Student: Which part of the target does this binder cover, and what is the binder up against there? The target is an Activator of Hsp90 ATPase homologue 1/2-like C-terminal domain-containing protein, and the binder is a 67-residue minibinder. Here are the starting sequences.

Target: MTTTDFTLTLTTKRTPMEVFNAITNVRGWWSGYYSEVIEGSTREPDDEFVFRAGDGAHYSKQKLVEVIPNKRLVWLITEAELTFVEEKHEWTGTRIIFDISEKAGNTELVFTHEGLNPDFQCFDACAPAWTQYLRNKLLPLIDNTNRMSSNC

Starting binder: NQEDEEVEAYIDWLETIIAALLKRLRRKLREGGPRSREEVEAIAAELERKLRQLADALRERARRRQQ

Predicted starting complex, target first:
């Protein structure tokens, strides 16, 4: 059976390096909606961070298990607890994957949460939240990476 | 403004979580089975906590609209 893991594609005029650097600034984009707290390191291979959101509704721990500079990042979910579903640990063992490529003069970023599919009990909460973070936090962070706040 | 957008997103998220908890509660009440009473009590406790959080968020929204 083909799984329909959550995926979202973003396109930007910024370079793969600028996209890569923005992605590793996890505090810059995986925040701003649900009282998020991030503790740990988010830039080097084997770095680990904890993400907490929603006043205890979401806990997860990520380990950076694959880094190909300017091309790919993979975070393995090593621990998780989502208190609003029966399968509270279902994020554990899933992967957050960023793939960066160049296409027709633009940079394409494909985000995949491997394992997160509509059969997950949390999907109705998690998929919209990912879309909000990626489109409304990450993409603006990417597009403004080399800009100073005094612009405009 | 951005803080108002963040409060609205939090309210929407809480409503989604509450809906998920209600769905679980209804399923557990229909299924019964071993440990059902403990599971129902746990779901109800979490639901109560999320409802209090929603009430607080709605009061915060009302406070911001008065400014």
């Amino acid at each position: 059976m083909t799984t329909t893991d959550f995926t979202l594609t973003l396109t930007t005029k910024r370079t793969p390096m600028e996209v890569f650097n923005a992605i590793t600034n996890v505090r810059g984009w995986w925040s701003g909606y649900y009282s998020e707290v991030i503790e740990g390191s988010t830039r080097e291979p084997d770095d680990e961070f904890v993400f907490r959101a929603g006043d205890g509704a979401h806990y997860s721990k990520q380990k950076l298990v694959e880094v190909i500079p300017n091309k790919r990042l993979v975070w393995l979910i090593t621990e998780a607890e989502l208190t609003f579903v029966e399968e509270k640990h279902e994020w554990t063992g899933t992967r957050i994957i960023f793939d960066i490529s160049e296409k027709a003069g633009n940079t394409e970023l494909v985000f995949t949460h491997e394992g997160l599919n509509p059969d997950f009990q949390c999907f109705d909460a998690c998929a919209p939240a990912w879309t909000q973070y990626l489109r409304n936090k990450l993409l603006p962070l990417i597009d403004n990476t080399n800009r100073m706040s005094s612009n405009c | 403004n951005q803080e108002d957008e963040e409060v609205e997103a939090y309210i929407d998220w809480l409503e989604t979580i509450i809906a998920a908890l209600l769905k679980r509660l209804r399923r557990k009440l229909r299924e019964g089975g071993p440990r059902s009473r403990e599971e129902v009590e746990a779901i109800a406790a979490e639901l109560e906590r999320k409802l209090r959080q929603l009430a607080d968020a709605l009061r915060e929204r009302a406070r911001r609209r008065q400014q």

Tutor: The covered surface is mostly loops. Target residues G32, Y33 and Y34 give an aromatic patch, with G54, D55, G56 and the strand residue A57 nearby. Another loop brings T83, F84, V85, E86 and K88, so a greasy spot sits beside charge. Target helices add D124, A125, Q132 and K137. Binder helix 1 supplies most of the contacts: E6 pairs with K137, W13 and Y10 meet Y34, I17 and L21 meet F84, and R27 and K28 pair with E86. From helix 2, E46, R49 and K50 reach T83, D55 and G54. Keep in mind that the structures and the effects of every swap are computed, not measured, so whether any design really binds is unknown.

Student: The first variant is A9→V, on helix 1. What does A9 do, and what does the swap change?

Tutor: A9 sits against the target's Y33 and offers only a methyl group. The calculation strongly favors V9, which becomes part of the best design so far. V9 touches Y33, Y34 and Q132, and E5 gains a hydrogen bond to N136. The likely reason is size: a larger nonpolar side chain covers more of the tyrosine patch.

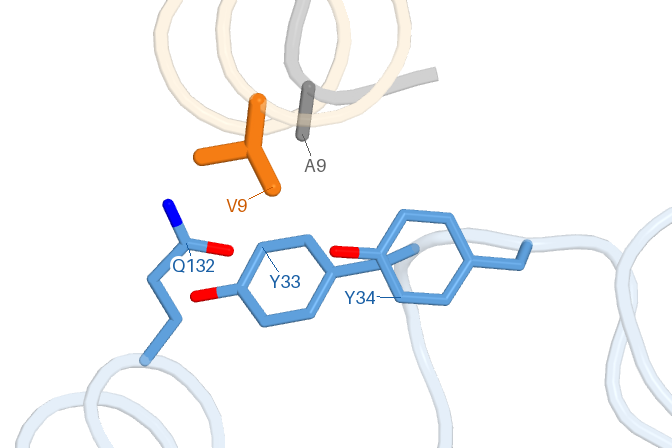
A9→V beside target residues Y33, Y34 and Q132, with the old side chain in gray, the new one in orange and the target in blue. Dashes in these pictures mark polar contacts in a single prediction; the text follows the consensus of the predictions, so the two can differ.

Student: Next is A20→I, further along helix 1. What is A20 near?

Tutor: Only F84 on the target, and A20 just grazes it. The variant outperforms its parent in silico, so I20 is carried forward. I20 rests firmly against F84, and R24 now hydrogen-bonds to that residue's backbone. Extra nonpolar bulk beside an aromatic ring probably helps.

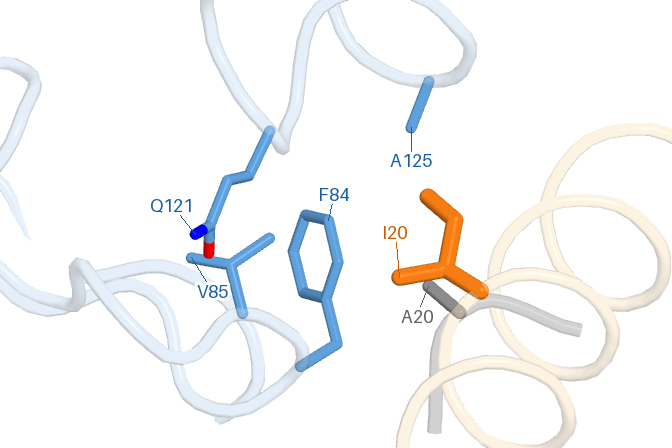
A20→I near target residues F84, V85, Q121 and A125.

Student: What about an aromatic there, I20→Y?

Tutor: I20 covers F84, as we just saw. Here predicted affinity falls, and I20 stays. Yet Y20 touches more of the target: F84, V85, Q121, C122 and A125, with hydrogen bonds to the backbone of Q121 and to D124. Meanwhile R24 loses its hold on F84 and T16 its contact with D124. Those losses may outweigh the gains, but the contacts alone don't settle it.

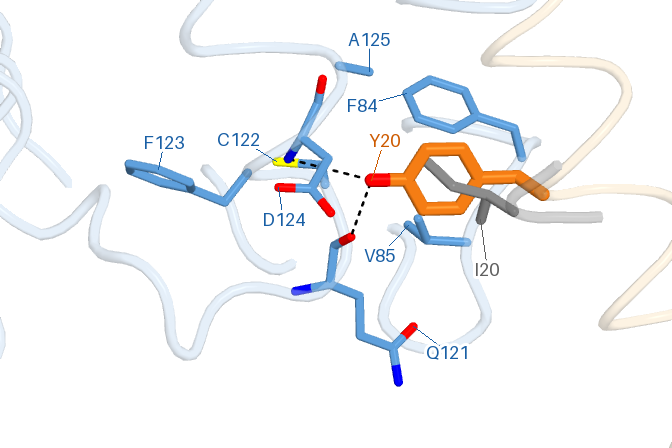
I20→Y near target residues F84, V85, Q121, C122, F123, D124 and A125.

Student: Now a variant with several swaps: E6→A and Y10→W on helix 1, K50→L and Q53→R on helix 2. What are they replacing?

Tutor: E6 pairs with the target's K137 and touches Y33; Y10 lies on Y34; K50 hydrogen-bonds to the backbone of G54, and Q53 to D55. Predicted affinity hardly moves, so the best design so far stands. A6 and L50 give up those polar contacts, while W10 reaches Y34 and G54 and R53 forms a salt bridge with D55, as does R49. Gains and losses may cancel, though the swaps can't be judged separately.

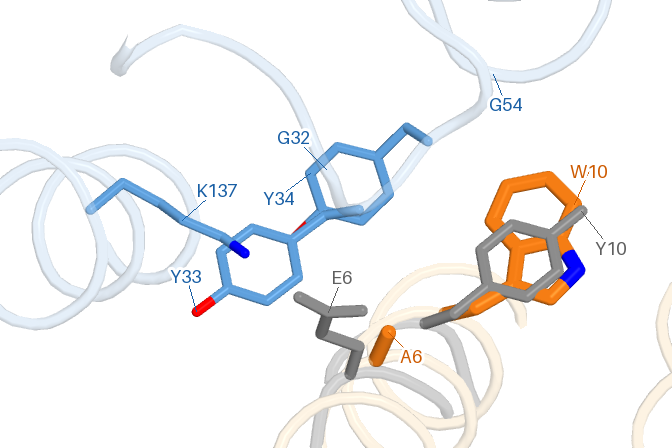
Y10→W and E6→A near target residues G32, Y33, Y34, G54 and K137.

Student: Then T16→L with R24→M, both on helix 1?

Tutor: T16 sits against D124 and A125. R24 hydrogen-bonds to the backbone of F84 and lies along F84, V85 and E86. The calculation strongly disfavors the pair, and neither is kept. L16 touches A125 and P128 but no longer D124; M24 still covers V85 and E86 but has no hydrogen bond. Losing a positive charge beside E86 may be part of the cost, although the result belongs to both swaps.

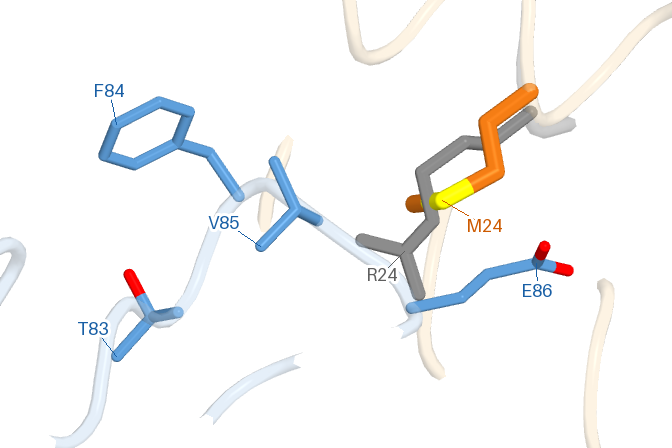
R24→M near target residues T83, F84, V85 and E86.

Student: On helix 2, how does V40→A together with Q53→N do?

Tutor: V40 has no steady contact with the target, and Q53 hydrogen-bonds to D55. This variant is favored by the calculation, and both swaps join the best design so far. Still, the contacts hardly differ: A40 touches nothing on the target, and N53 keeps the hydrogen bond to D55. They don't explain the gain, nor which swap brings it.

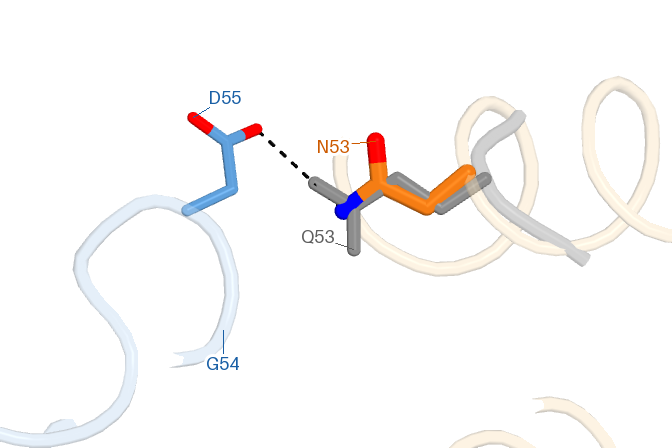
Q53→N near target residues G54 and D55.

Student: Let's take E6→P on helix 1 with N53→M on helix 2.

Tutor: E6 bonds to K137 and touches G32 and Y33, while N53 holds D55. Together the swaps underperform in silico and are dropped. P6 meets only Y33, and M53 lies against G54 and D55 without a hydrogen bond; K50 also lets go of the G54 backbone. Trading charged and polar groups for nonpolar ones beside K137 and D55 is a plausible cause, shared between the two.

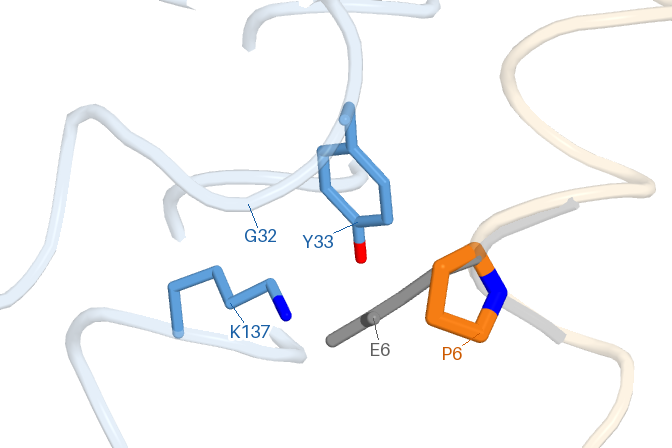
E6→P near target residues G32, Y33 and K137.

Student: Another group: I17→V, L21→V and R27→P on helix 1, K50→H on helix 2. What is at stake?

Tutor: I17 and L21 both cover F84, R27 pairs with E86, and K50 hydrogen-bonds to the backbone of G54 and D55. Predicted affinity falls, so none of the four is carried forward. The valines still touch F84 but are smaller, P27 reaches nothing, and H50 only brushes A57, though R49 picks up D55. The lost charge contact at E86 is one candidate reason among several.

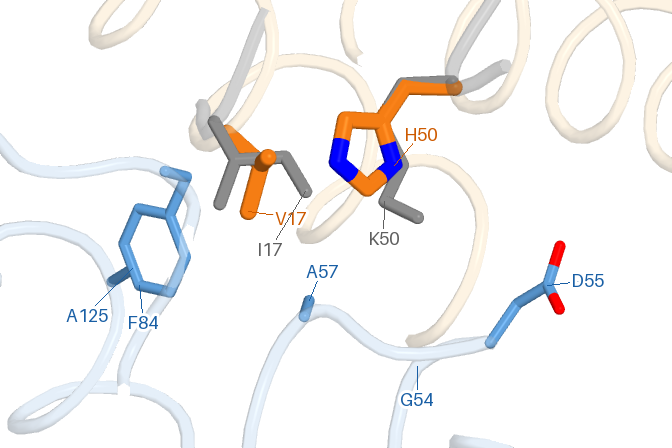
I17→V and K50→H near target residues G54, D55, A57, F84 and A125.

Student: And E48→A, on helix 2?

Tutor: E48 has no steady contact with the target. The calculation sees essentially no difference, and E48 stays. A48 touches nothing either, which fits a position outside the interface.

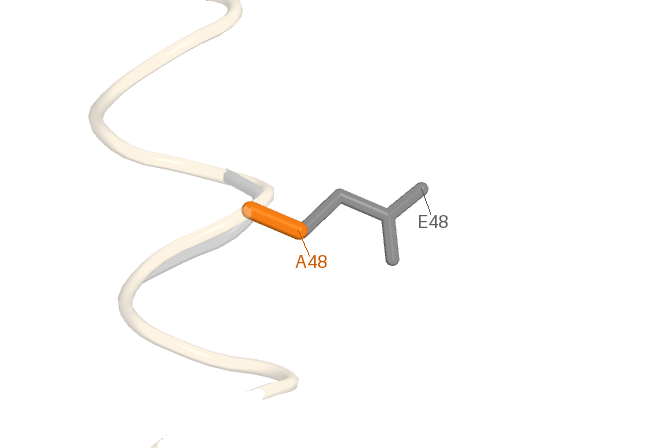
E48→A, with no target residue close enough to be drawn.

Student: W13 looks central on helix 1. What does W13→F do?

Tutor: W13 covers Y34, G54 and A57. In silico, the variant performs about as well as the best design so far, which is left unchanged. F13 leaves G54 and A57 and settles against Y33, Y34, A129, Q132 and Y133. Neighbors shift as well: Y10, L14 and I17 gain tyrosine contacts, while K50 loses the G54 backbone. Perhaps another aromatic ring serves this patch well enough.

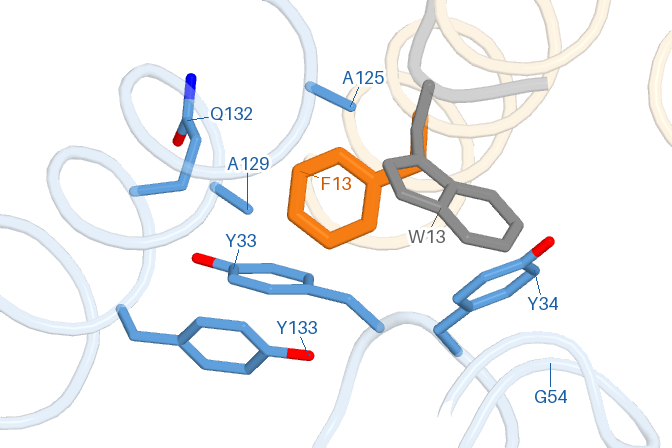
W13→F near target residues Y33, Y34, G54, A125, A129, Q132 and Y133.

Student: Near the start of helix 1, what about Q2→E?

Tutor: Q2 just grazes K137. Predicted affinity stays about level, and Q2 remains. E2 does form a salt bridge with K137, as opposite charges should. Since E6 already pairs with that lysine, a second acid may add little.

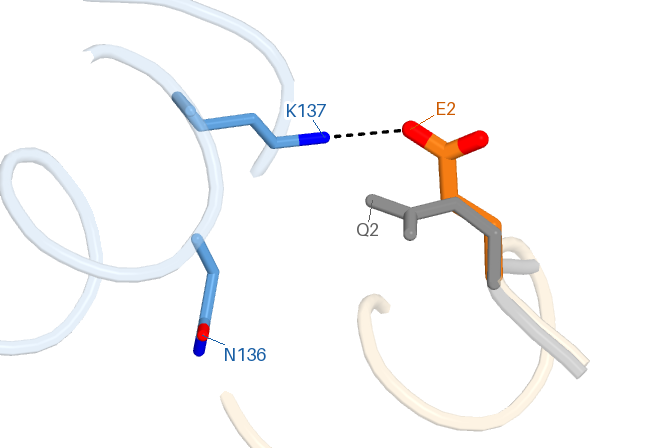
Q2→E near target residues N136 and K137.

Student: Next, E6→I, Y10→F and R24→E on helix 1, with K50→Q on helix 2?

Tutor: E6 pairs with K137, Y10 lies on Y34, R24 runs along F84, V85 and E86, and K50 holds the backbone of G54 and D55. The calculation strongly disfavors this set, and the best design so far is unchanged. I6 keeps Y33 but not K137, F10 still covers Y34, and Q50 only brushes A57 and T83. R49 gains a salt bridge with D55, yet E24 now sits near E86, where like charges repel. That repulsion likely contributes, but the swaps aren't separated.

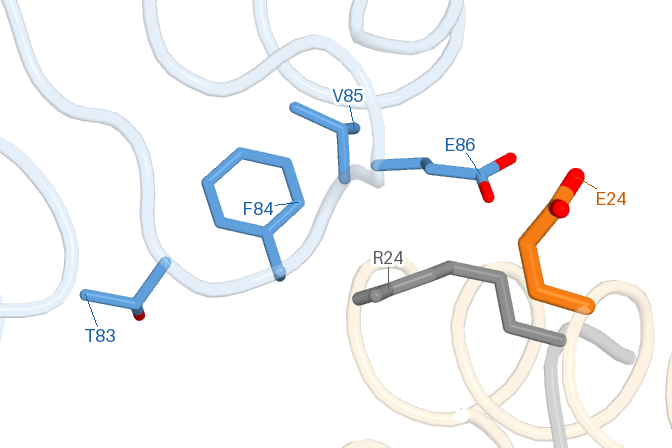
R24→E near target residues T83, F84, V85 and E86.

Student: A subtle one now: L21→I, on helix 1.

Tutor: L21 rests on F84. Despite the similar size, predicted affinity falls sharply, and L21 stays. I21 still touches F84, while K50 loses its hydrogen bond to the backbone of G54. The side chains differ in shape, not polarity, so fit may matter here, but the contacts don't account for so large a drop.

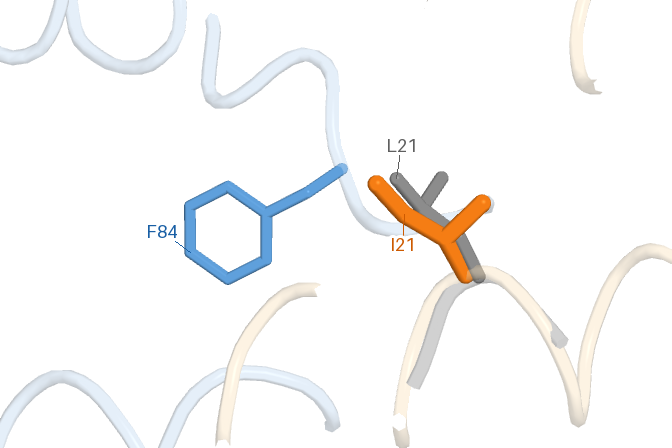
L21→I near target residue F84.

Student: What of E5→R and V7→L on helix 1, with R49→K and K50→R on helix 2?

Tutor: E5, V7 and R49 have no steady target contact at this stage, while K50 hydrogen-bonds to the backbone of G54 and D55. The variant outperforms its parent in silico, and all four swaps are carried forward. K49 forms a salt bridge with D55 and hydrogen-bonds to its backbone. R50 keeps K50's hydrogen bonds and also covers A57; R5 and L7 touch nothing. Stronger positive contact around D55 is a reasonable guess, though credit can't be assigned to any one swap.

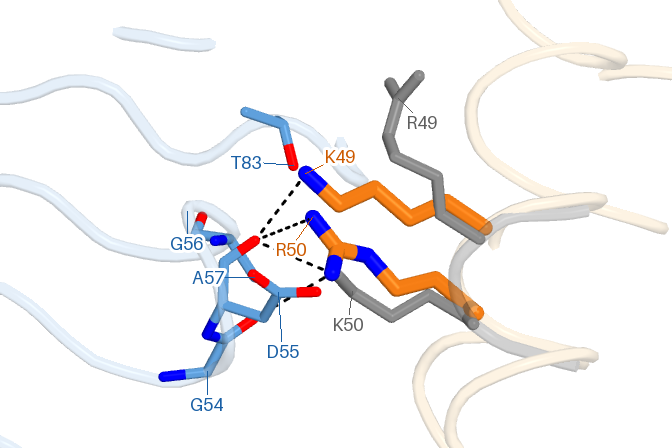
K50→R and R49→K near target residues G54, D55, G56, A57 and T83.

Student: Then I20→M, R24→I and R27→F on helix 1, plus R50→L on helix 2?

Tutor: I20 covers F84, R24 holds the F84 backbone and lies along V85 and E86, R27 pairs with E86, and R50 grips G54 and D55. The set is disfavored by the calculation and goes no further. M20 reaches F84 and A125, and I24 keeps V85 and E86, but F27 and L50 only graze the target. K49 loses its salt bridge too. Removing three positive charges near E86 and D55 probably hurts, with the shares unknown.

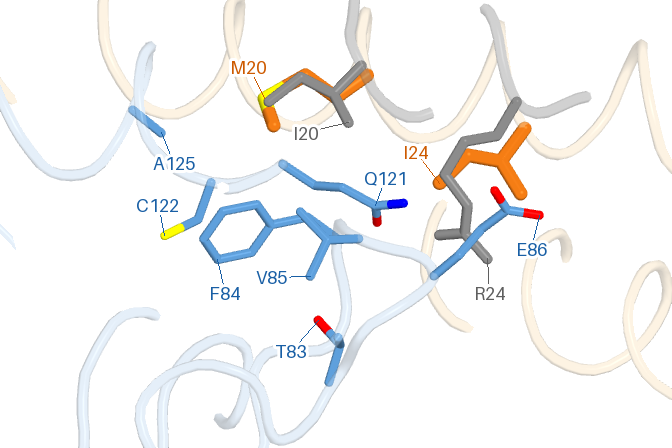
R24→I and I20→M near target residues T83, F84, V85, E86, Q121, C122 and A125.

Student: And Y10→V, alone on helix 1?

Tutor: Y10 lies on Y34. Predicted affinity is practically unchanged, so Y10 stays. V10 touches both Y33 and Y34, and N53 gains a hydrogen bond to Y34, while K49 loses its salt bridge with D55. A nonpolar side chain apparently suffices against the tyrosines.

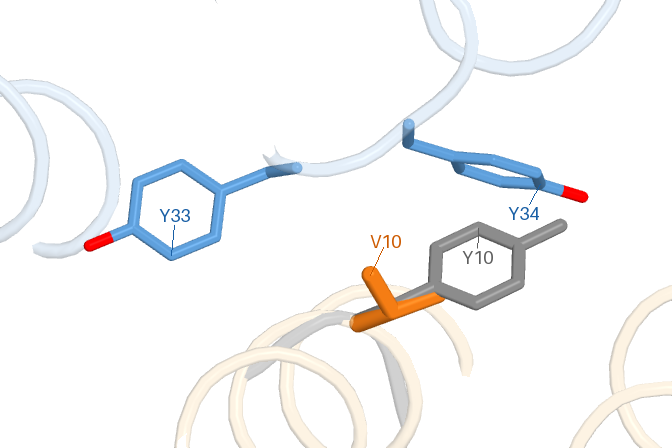
Y10→V near target residues Y33 and Y34.

Student: So which design comes out on top?

Tutor: The one carrying R5, L7, V9, I20, A40, K49, R50 and N53. The calculation strongly favors it over the starting design.

Best binder: NQEDRELEVYIDWLETIIAILLKRLRRKLREGGPRSREEAEAIAAELEKRLRNLADALRERARRRQQ

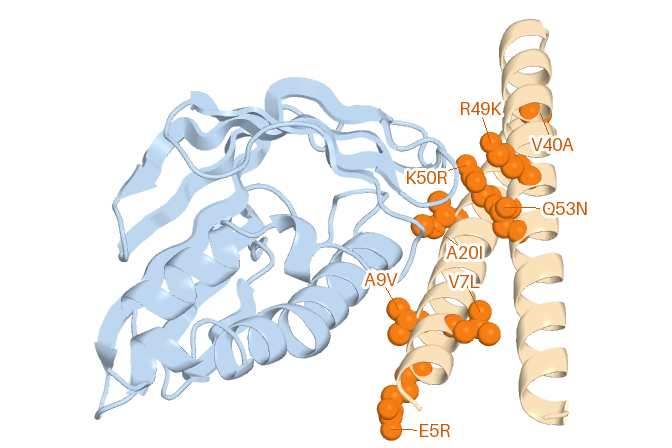
The whole final complex, with the target in pale blue, the binder in pale orange and the side chains that differ from the start as orange spheres.

Student: What does this target want from a binder, then?

Tutor: The predictions favor nonpolar bulk in the middle of helix 1. Against Y33 and Y34, V9 clearly improves on alanine; position 13 accepts tryptophan or phenylalanine, and position 10 tyrosine or valine. Against F84, isoleucine suits position 20 better than alanine or tyrosine, and leucine suits 21 better than isoleucine. Keep I17 as well, though its valine swap was only tried in company.

Around that core, match charge. Positive side chains at 24, 27 and 28 face E86, and every variant that replaces R24 or R27 is predicted to be worse, always alongside other swaps. An acid at 24 looks especially risky. On helix 2, K49 and R50 suit D55 and the G54 backbone, and N53 adds a hydrogen bond. Losing the basic residue at 50 usually accompanies a predicted drop, but one mixed variant with leucine there holds level. E6 complements K137, although alanine there is tolerated in that same mixture.

Avoid assuming that more contacts mean a better design: Y20 gains several and is still disfavored, while the extra salt bridge from E2 changes almost nothing.